# Fitting a nanobody to 8-oxo-dGTP diphosphatase

How do you cover a greasy patch when its rim is polar and charged? That was the problem posed by this site on a gammaproteobacterial 8-oxo-dGTP diphosphatase, where hydrophobic side chains lay among acids, an arginine and exposed backbone.

The target: MPNTEVNPCVHVAVGVVFNSQGQILIARRHEGAHQGGLWEFPGGKVELGESVCEALLRELDEELGISIHTDRCVQLIEIQHSYTDKDVLLDVWLVSEFTGEAVGKEGQPLCWVTPDKLSEYQFPKANEAIIDAILNGLNEK

The starting nanobody: DVQLQESGGGLVQAGGSLRLSCAASGSLSNFYATGWWRQAPGKEREFVARILLSGRIELADSVKGRFTISIDSAENTLALQMNRLKPEDTAVYYCFAFRGREYWGQGTQVTVSS

Structure prediction before any mutation:
């Protein structure tokens, strides 16, 4: 049997956070960060021993100061992307309920956007599948 | 605005079966998630079962192997088949749907006698 070495896989939790009006939270990356100035959905790495929803709870509190209800989060899509030195799994979850008021705790701008206006913002190319999945979920099949 | 209405609750002896139904005013195939939650007296509402837009089905550990969830697209209803019921399954069962906002039914009582 062939011996194959598997690339390290980075598991990233991505939160699509809806408010009570059906708008989605996006944040602008700092100019000095990777792909600075582009918009993104909040989230971060899933750490050892965490579920994806536990990672989202931690990351959204740290970045935005909101507390989500993890048992109400639902998976939207998984996006696997391979780089030369690692694989990345973007594990995208919808967040329907939270407490607190979202603020950019690192000073990053935030915006609440209706799903149909997401295309008016510049996102990293890898996030296009996330936007497509959001919009397809709202369209009639 | 989506309206959800449950039916099919009632009294049943342990080991028995019930089938819950949830009628929706909008197409159930257009929600990110549809499912069932329950609340026993003195307890918090807890997850039971859901169907994601992808078709993926998720069940709470306590009901795996006993409960089955499905959507009837022709009748636009969500069903929960509950088999081998236990007294611990006694609760008000709520239909739930999510499409950017959460929608909840009024609930239907399921009582399992020993």
């Amino acid at each position: 049997m062939p011996n194959t070495e598997v690339n390290p896989c980075v598991h990233v939790a991505v939160g699509v956070v809806f408010n009570s009006q059906g708008q989605i939270l996006i944040a602008r990356r700092h100019e000095g960060a990777h792909q600075g100035g582009l918009w993104e959905f909040p989230g971060g790495k899933v750490e050892l021993g965490e579920s994806v929803c536990e990672a989202l709870l931690r990351e959204l509190d740290e970045e935005l100061g909101i507390s989500i209800h993890t048992d109400r989060c639902v998976q939207l899509i998984e996006i696997q992307h391979s780089y030369t030195d690692k694989d990345v799994l973007l594990d995208v979850w919808l967040v329907s309920e939270f407490t607190g008021e979202a603020v950019g705790k690192e000073g990053q701008p935030l915006c609440w956007v209706t799903p149909d206006k997401l295309s008016e913002y510049q996102f990293p190319k890898a996030n296009e599948a996330i936007i497509d999945a959001i919009l397809n979920g709202l369209n009639e099949k | 605005d989506v309206q959800l209405q449950e039916s099919g609750g009632g009294l049943v002896q342990a080991g028995g079966s019930l089938r819950l139904s949830c009628a929706a005013s909008g197409s159930l195939s257009n929600f990110y998630a549809t499912g069932w939650w329950r609340q026993a007296p003195g307890k918090e509402r807890e997850f039971v079962a859901r169907i994601l837009l992808s078709g993926r089905i998720e069940l709470a550990d306590s009901v795996k192997g006993r409960f089955t969830i499905s959507i009837d697209s022709a009748e636009n209803t969500l069903a929960l088949q509950m088999n081998r019921l236990k007294p611990e399954d006694t609760a008000v069962y709520y239909c739930f749907a999510f499409r950017g906002r959460e929608y909840w039914g009024q609930g239907t009582q399921v009582t399992v006698s020993s």

Every structure and outcome here was computed from models, and none was measured. Numbering runs sequentially along each chain, without an antibody scheme.

The target's strands supplied F18, V74, L76 and L94, and its helices added D71, R72, I134, G137 and L138. The binder met them with all three CDR loops and framework residues W37 and W104. Each step began from the best design so far, the parent.

## N30Y

We began in CDR1, where binder N30 only brushed target G137, N139, E140 and K141. Grafting N30Y onto the parent greatly loosened its predicted grip. The variant could not be placed reliably, so we kept the parent. Perhaps this edge could not accommodate a large, rigid ring.

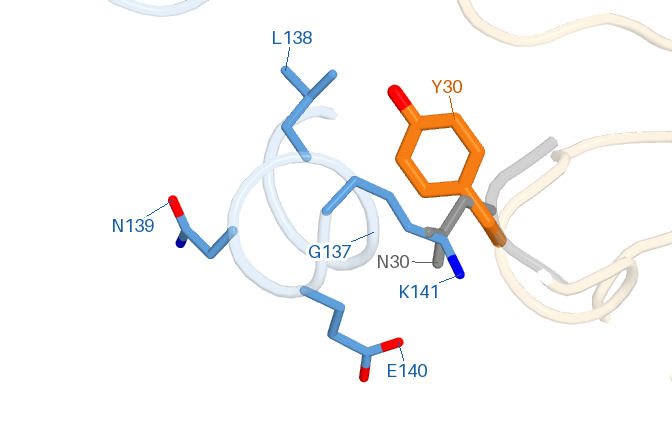
N30Y beside target G137 through K141, with the old side chain gray, the new one orange and the target's residues blue. In every panel, a dashed line is a polar contact in that particular model; some don't hold up in repeat predictions, and the text doesn't count them.

## R56E

In CDR2, binder R56 hydrogen-bonded to target Q75. Versus the parent, the R56E variant was predicted to be the weaker binder. Glutamate found no lasting partner, and binder F98 and E102 lost packing against target V74 and R72, respectively. Adding negative charge near an acidic target may have been the trouble. The parent stayed.

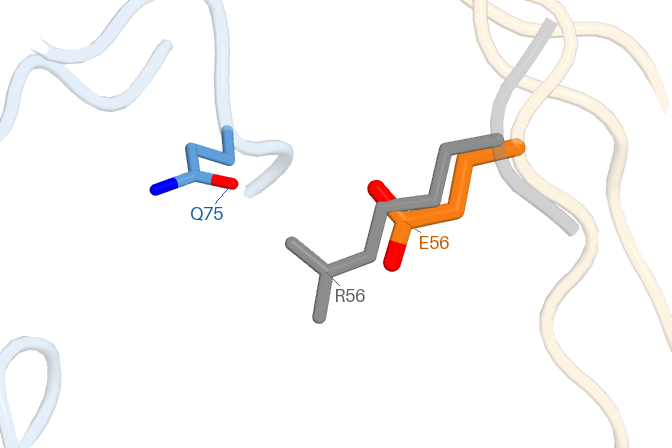
R56E beside target Q75.

## F98L and R99F

Now to CDR3. Binder F98 lay against target F18, V74, L94 and S96, while binder R99 leaned on target L138 and hydrogen-bonded to the backbone there and at G137. Of the parent and the double variant, the better predicted binder was the parent, by far. No dependable pose emerged. Losing the ring at 98 or the donors at 99 could each explain that, and we dropped both swaps.

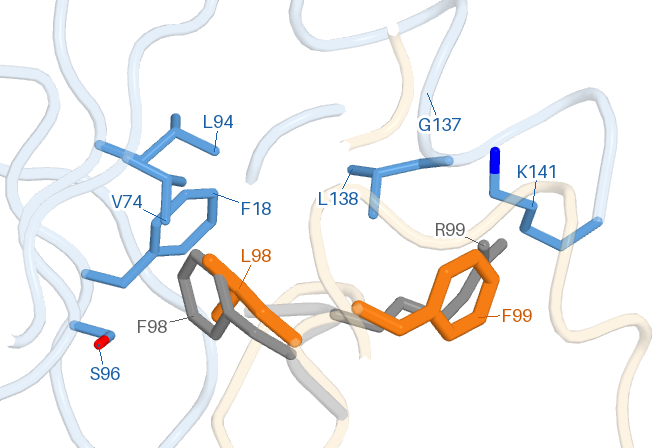
F98L and R99F with target F18, V74, L94, S96, G137 and L138.

## Y32N

Binder Y32, in CDR1, nestled among target F18, L76, L94, G137 and L138 and hydrogen-bonded to the backbone of I134. With Y32N, the modelled association deteriorated sharply. The variant's position was uncertain, and we set it aside. Asparagine was probably too short and polar to fill that hydrophobic space or reach the backbone.

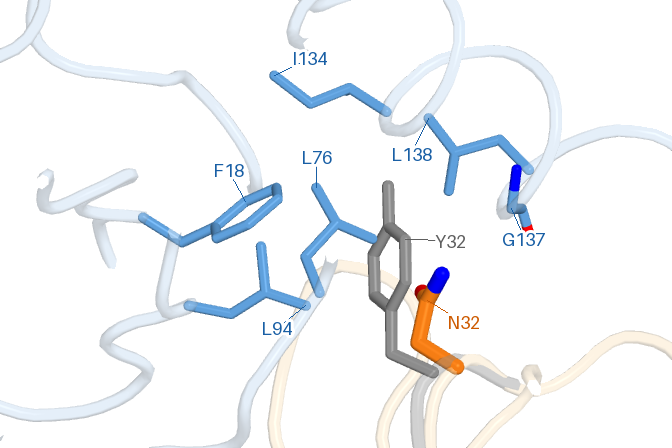
Y32N, laid onto the parent's pose, among target F18, L76, L94, I134 and L138.

## G100T

Binder G100, in CDR3, grazed target F18, N19 and G22. With G100T, the binder was expected to bind more avidly than the parent. Threonine rested against target F18 and L138, and binder N30 gained a hydrogen bond to the backbone of target K141. A small branched side chain had apparently filled a gap. This became the parent.

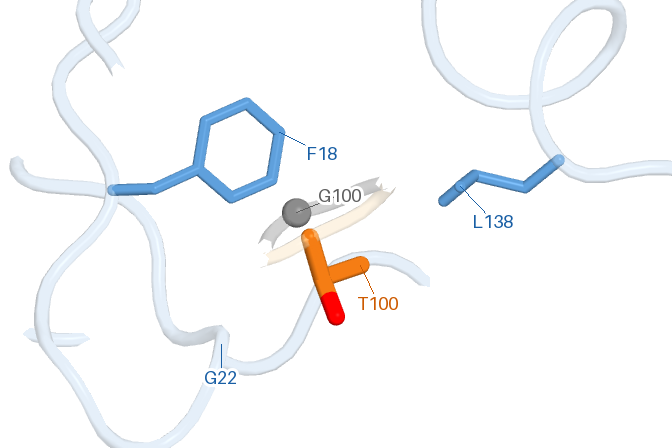
G100T with target F18, G22 and L138.

## F98H and E102D

Binder F98 now touched target F18, L94 and S96. Binder E102 formed a salt bridge with target R72 and a hydrogen bond with S96, close to the like-charged E97. Grafting F98H and E102D onto the parent severely loosened its predicted grip. No trustworthy pose remained, and neither swap was kept. Histidine may have been too polar or aspartate too short; this step could not tell us which.

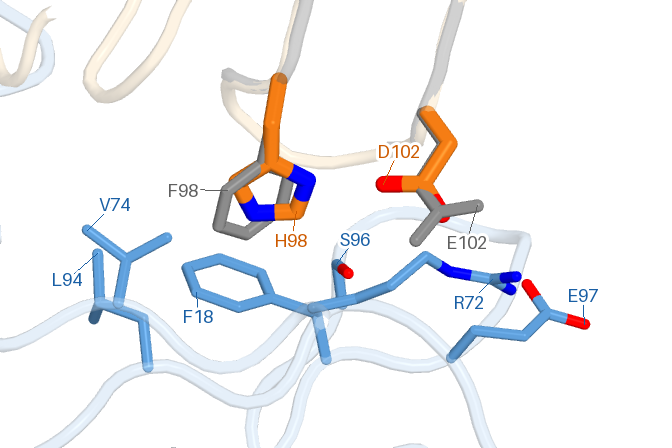
F98H and E102D, laid onto the parent's pose, near target F18, R72, L94, S96 and E97.

## T100S

Binder T100 touched target F18 and L138, and T100S removed just its methyl group. Versus the parent, this variant was predicted to bind more weakly. Serine kept F18 but lost L138. Hydrogen bonds from binder N30 and R50 to the backbone of target K141 and D71 also went. The methyl seemed to supply useful packing, so threonine stayed.

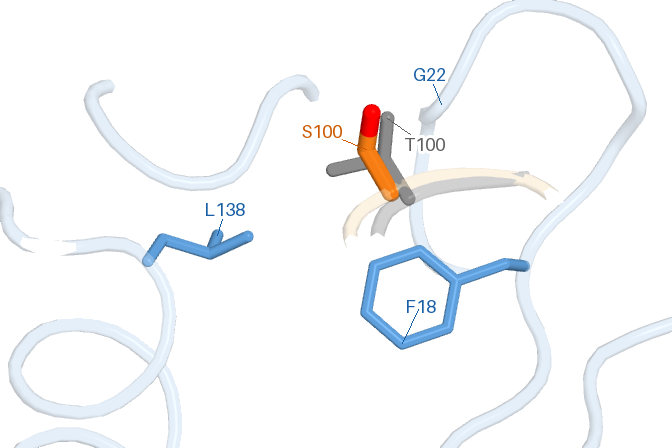
T100S with target F18, G22 and L138.

## Y32N and R99V

Binder Y32 still lay among the target's leucines, bonded to the I134 backbone, while binder R99 held target L138 through packing and a backbone hydrogen bond. Between the parent and this variant, the prediction strongly favored the parent, which we kept. The variant had no convincing pose. Y32N alone had done as much, so we learned little about valine.

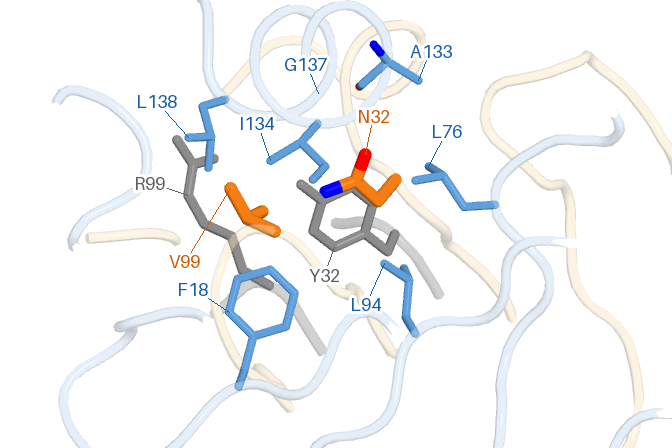
Y32N and R99V near target L76, L94, I134, G137 and L138.

## R99Y

Here only binder R99, with its hold on target L138, was swapped. With R99Y, the computed association deteriorated greatly. Tyrosine still touched L138 but made no backbone hydrogen bond, and binder N30 lost its bond to target K141. Packing alone was apparently insufficient: arginine's positively charged donors probably suited the exposed carbonyls at this helix end. We kept arginine.

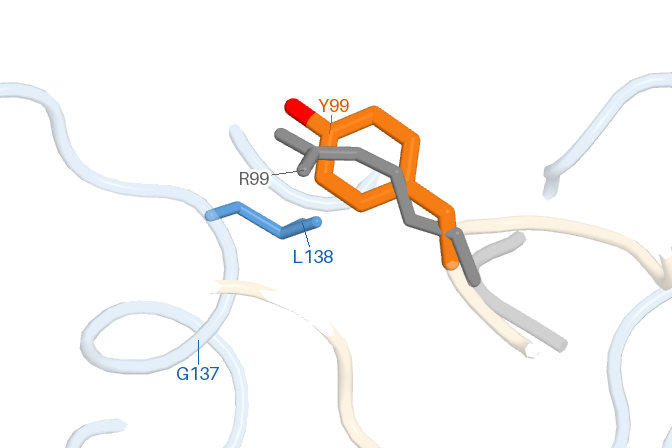
R99Y beside target G137 and L138.

## N30D and T100G

Binder N30 hydrogen-bonded to target E140 and the K141 backbone, and binder T100 lay against target F18 and L138. With N30D and T100G, the binder was expected to bind far less avidly than the parent. Aspartate bonded to target N139 instead, glycine made only glancing contact, and binder R50 and R99 lost backbone bonds to target D71 and L138. Removing threonine likely hurt, and an acid near E140 may have added to the cost. Both swaps were dropped.

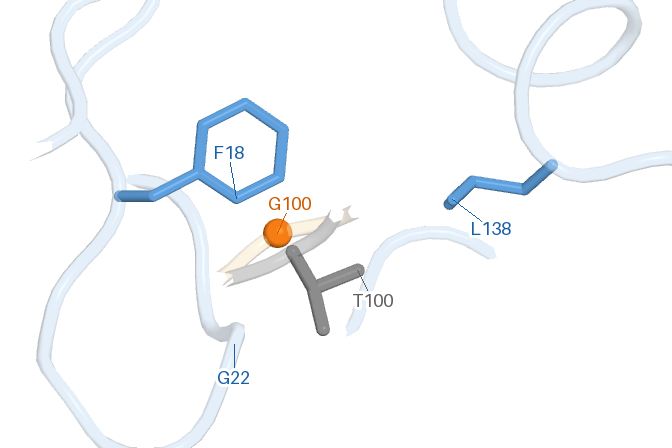
T100G with target F18, G22 and L138.

## N30R

The parent therefore still had N30, bonded to target E140 and K141. Grafting N30R onto it left its predicted grip about unchanged. Arginine merely skimmed target G137, E140 and K141, which suggested that asparagine's bonds were worth little and that a flexible chain could stay out of the way. The parent was retained.

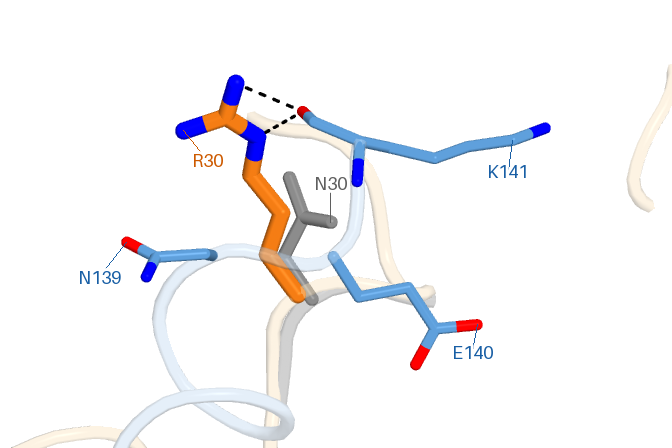
N30R beside target N139, E140 and K141.

## A33V

Binder A33, in CDR1, sat against target V74. Versus the parent, the A33V variant was predicted to be the stronger binder. Valine kept that contact, and binder F96 gained packing against target R72, although binder R56 lost its bond to target Q75. The extra methyl groups plausibly made a snugger hydrophobic fit. We carried V33 forward.

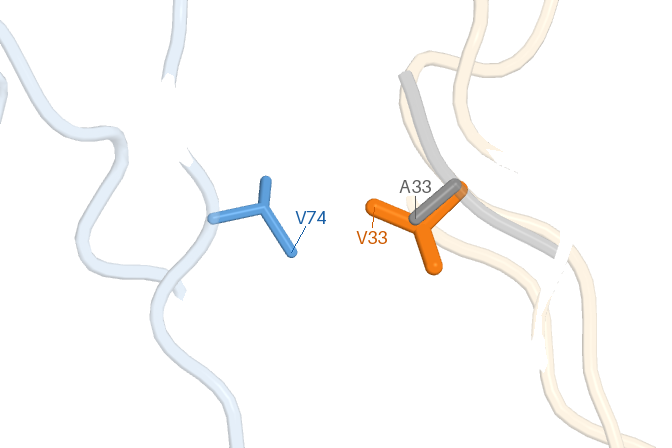
A33V beside target V74.

## L53K and R101I

Binder L53, in CDR2, touched target G137, and binder R101, in CDR3, just reached target S20. Of the parent and this double variant, the better predicted binder was the variant. Lysine kept the G137 contact and isoleucine settled against target S20 and Q21, while binder F96 lost R72. The new loop packing could have helped, as could a positive charge near the helix end. We carried both forward, unable to divide the credit.

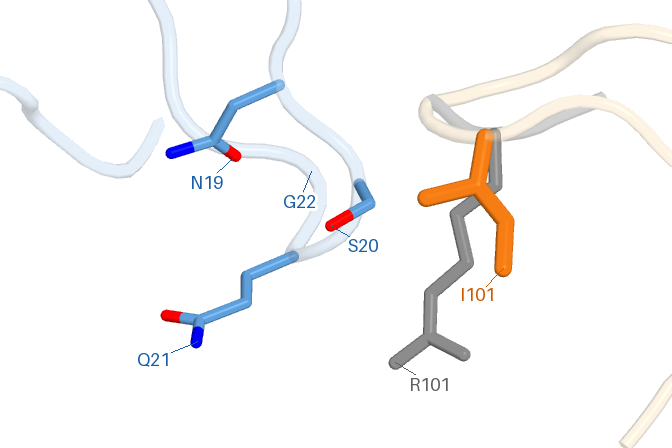
R101I beside target N19, S20, Q21 and G22.

## R56H

By now binder R56 had only slight contact with target Q75. With R56H, the modelled association seemed to hold. Histidine had no consistent partner, and binder F96 regained target R72. This position apparently tolerated a largely neutral residue, though earlier it had not tolerated an acid. The parent stayed.

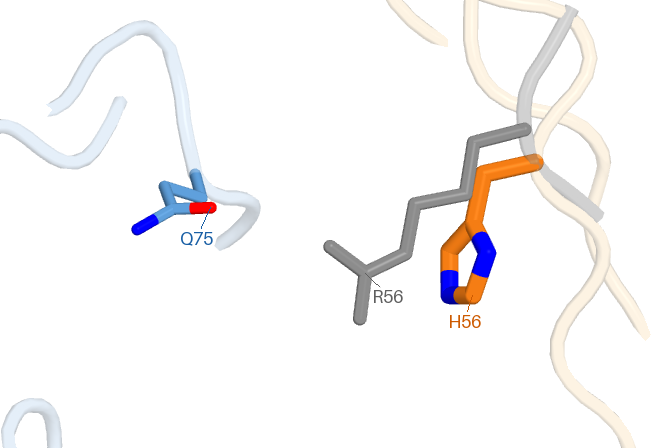
R56H beside target Q75.

## N30H and L52F

Binder N30 now rested on target E140, and binder L52, in CDR2, lightly touched target V74 and Q75. With N30H and L52F, the binder was expected to bind less avidly than the parent. Histidine kept E140 and phenylalanine reached V74, but binder R50 and K53 lost their packing against target V74 and G137. Binder F96 regained target R72, while binder E102 came close to the like-charged target E97. The phenyl ring may have crowded its neighbors, though neither swap was tested alone. We kept neither.

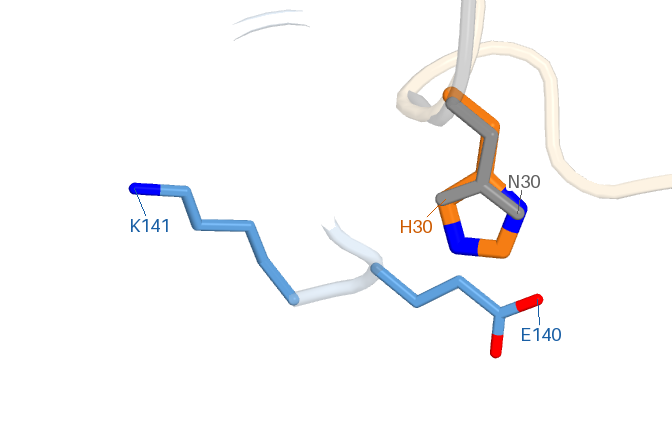
N30H beside target E140 and K141.

## What this target wanted

The best design carried A33V, L53K, G100T and R101I. It was predicted to bind far better than the start, with a confidently modelled interface.

Its sequence: DVQLQESGGGLVQAGGSLRLSCAASGSLSNFYVTGWWRQAPGKEREFVARILKSGRIELADSVKGRFTISIDSAENTLALQMNRLKPEDTAVYYCFAFRTIEYWGQGTQVTVSS

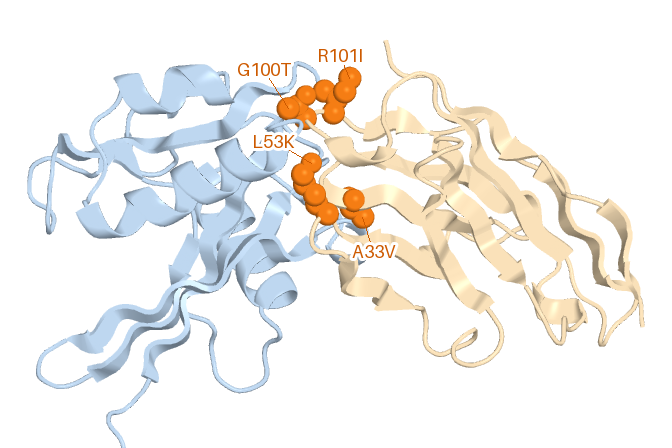
The final complex, with the target pale blue, the binder pale orange and side chains that differ from the start as orange spheres.

So what did the predictions favor? At the center, they favored keeping the binder's aromatics: Y32 against target L76, L94 and L138, bonded to the I134 backbone, and F98 against target F18 and L94, though F98 was never swapped alone. Beside them, small branched residues did best, with binder V33 on target V74 and binder T100 on target F18 and L138.

At the rim, they favored a donor, binder R99, for the backbone of target L138. Binder E102 paired with target R72, which binder W37 and W104 also flanked, and binder R50 bonded to the backbone of target D71 and C73, but none of these four was tested singly. Binder K53 and I101 were favored as a pair.

Binder positions 30 and 56 allowed some freedom. The changes to avoid, by these predictions, were tyrosine at 30 or 99, glutamate at 56, a small polar residue at 32, and trimming threonine at 100.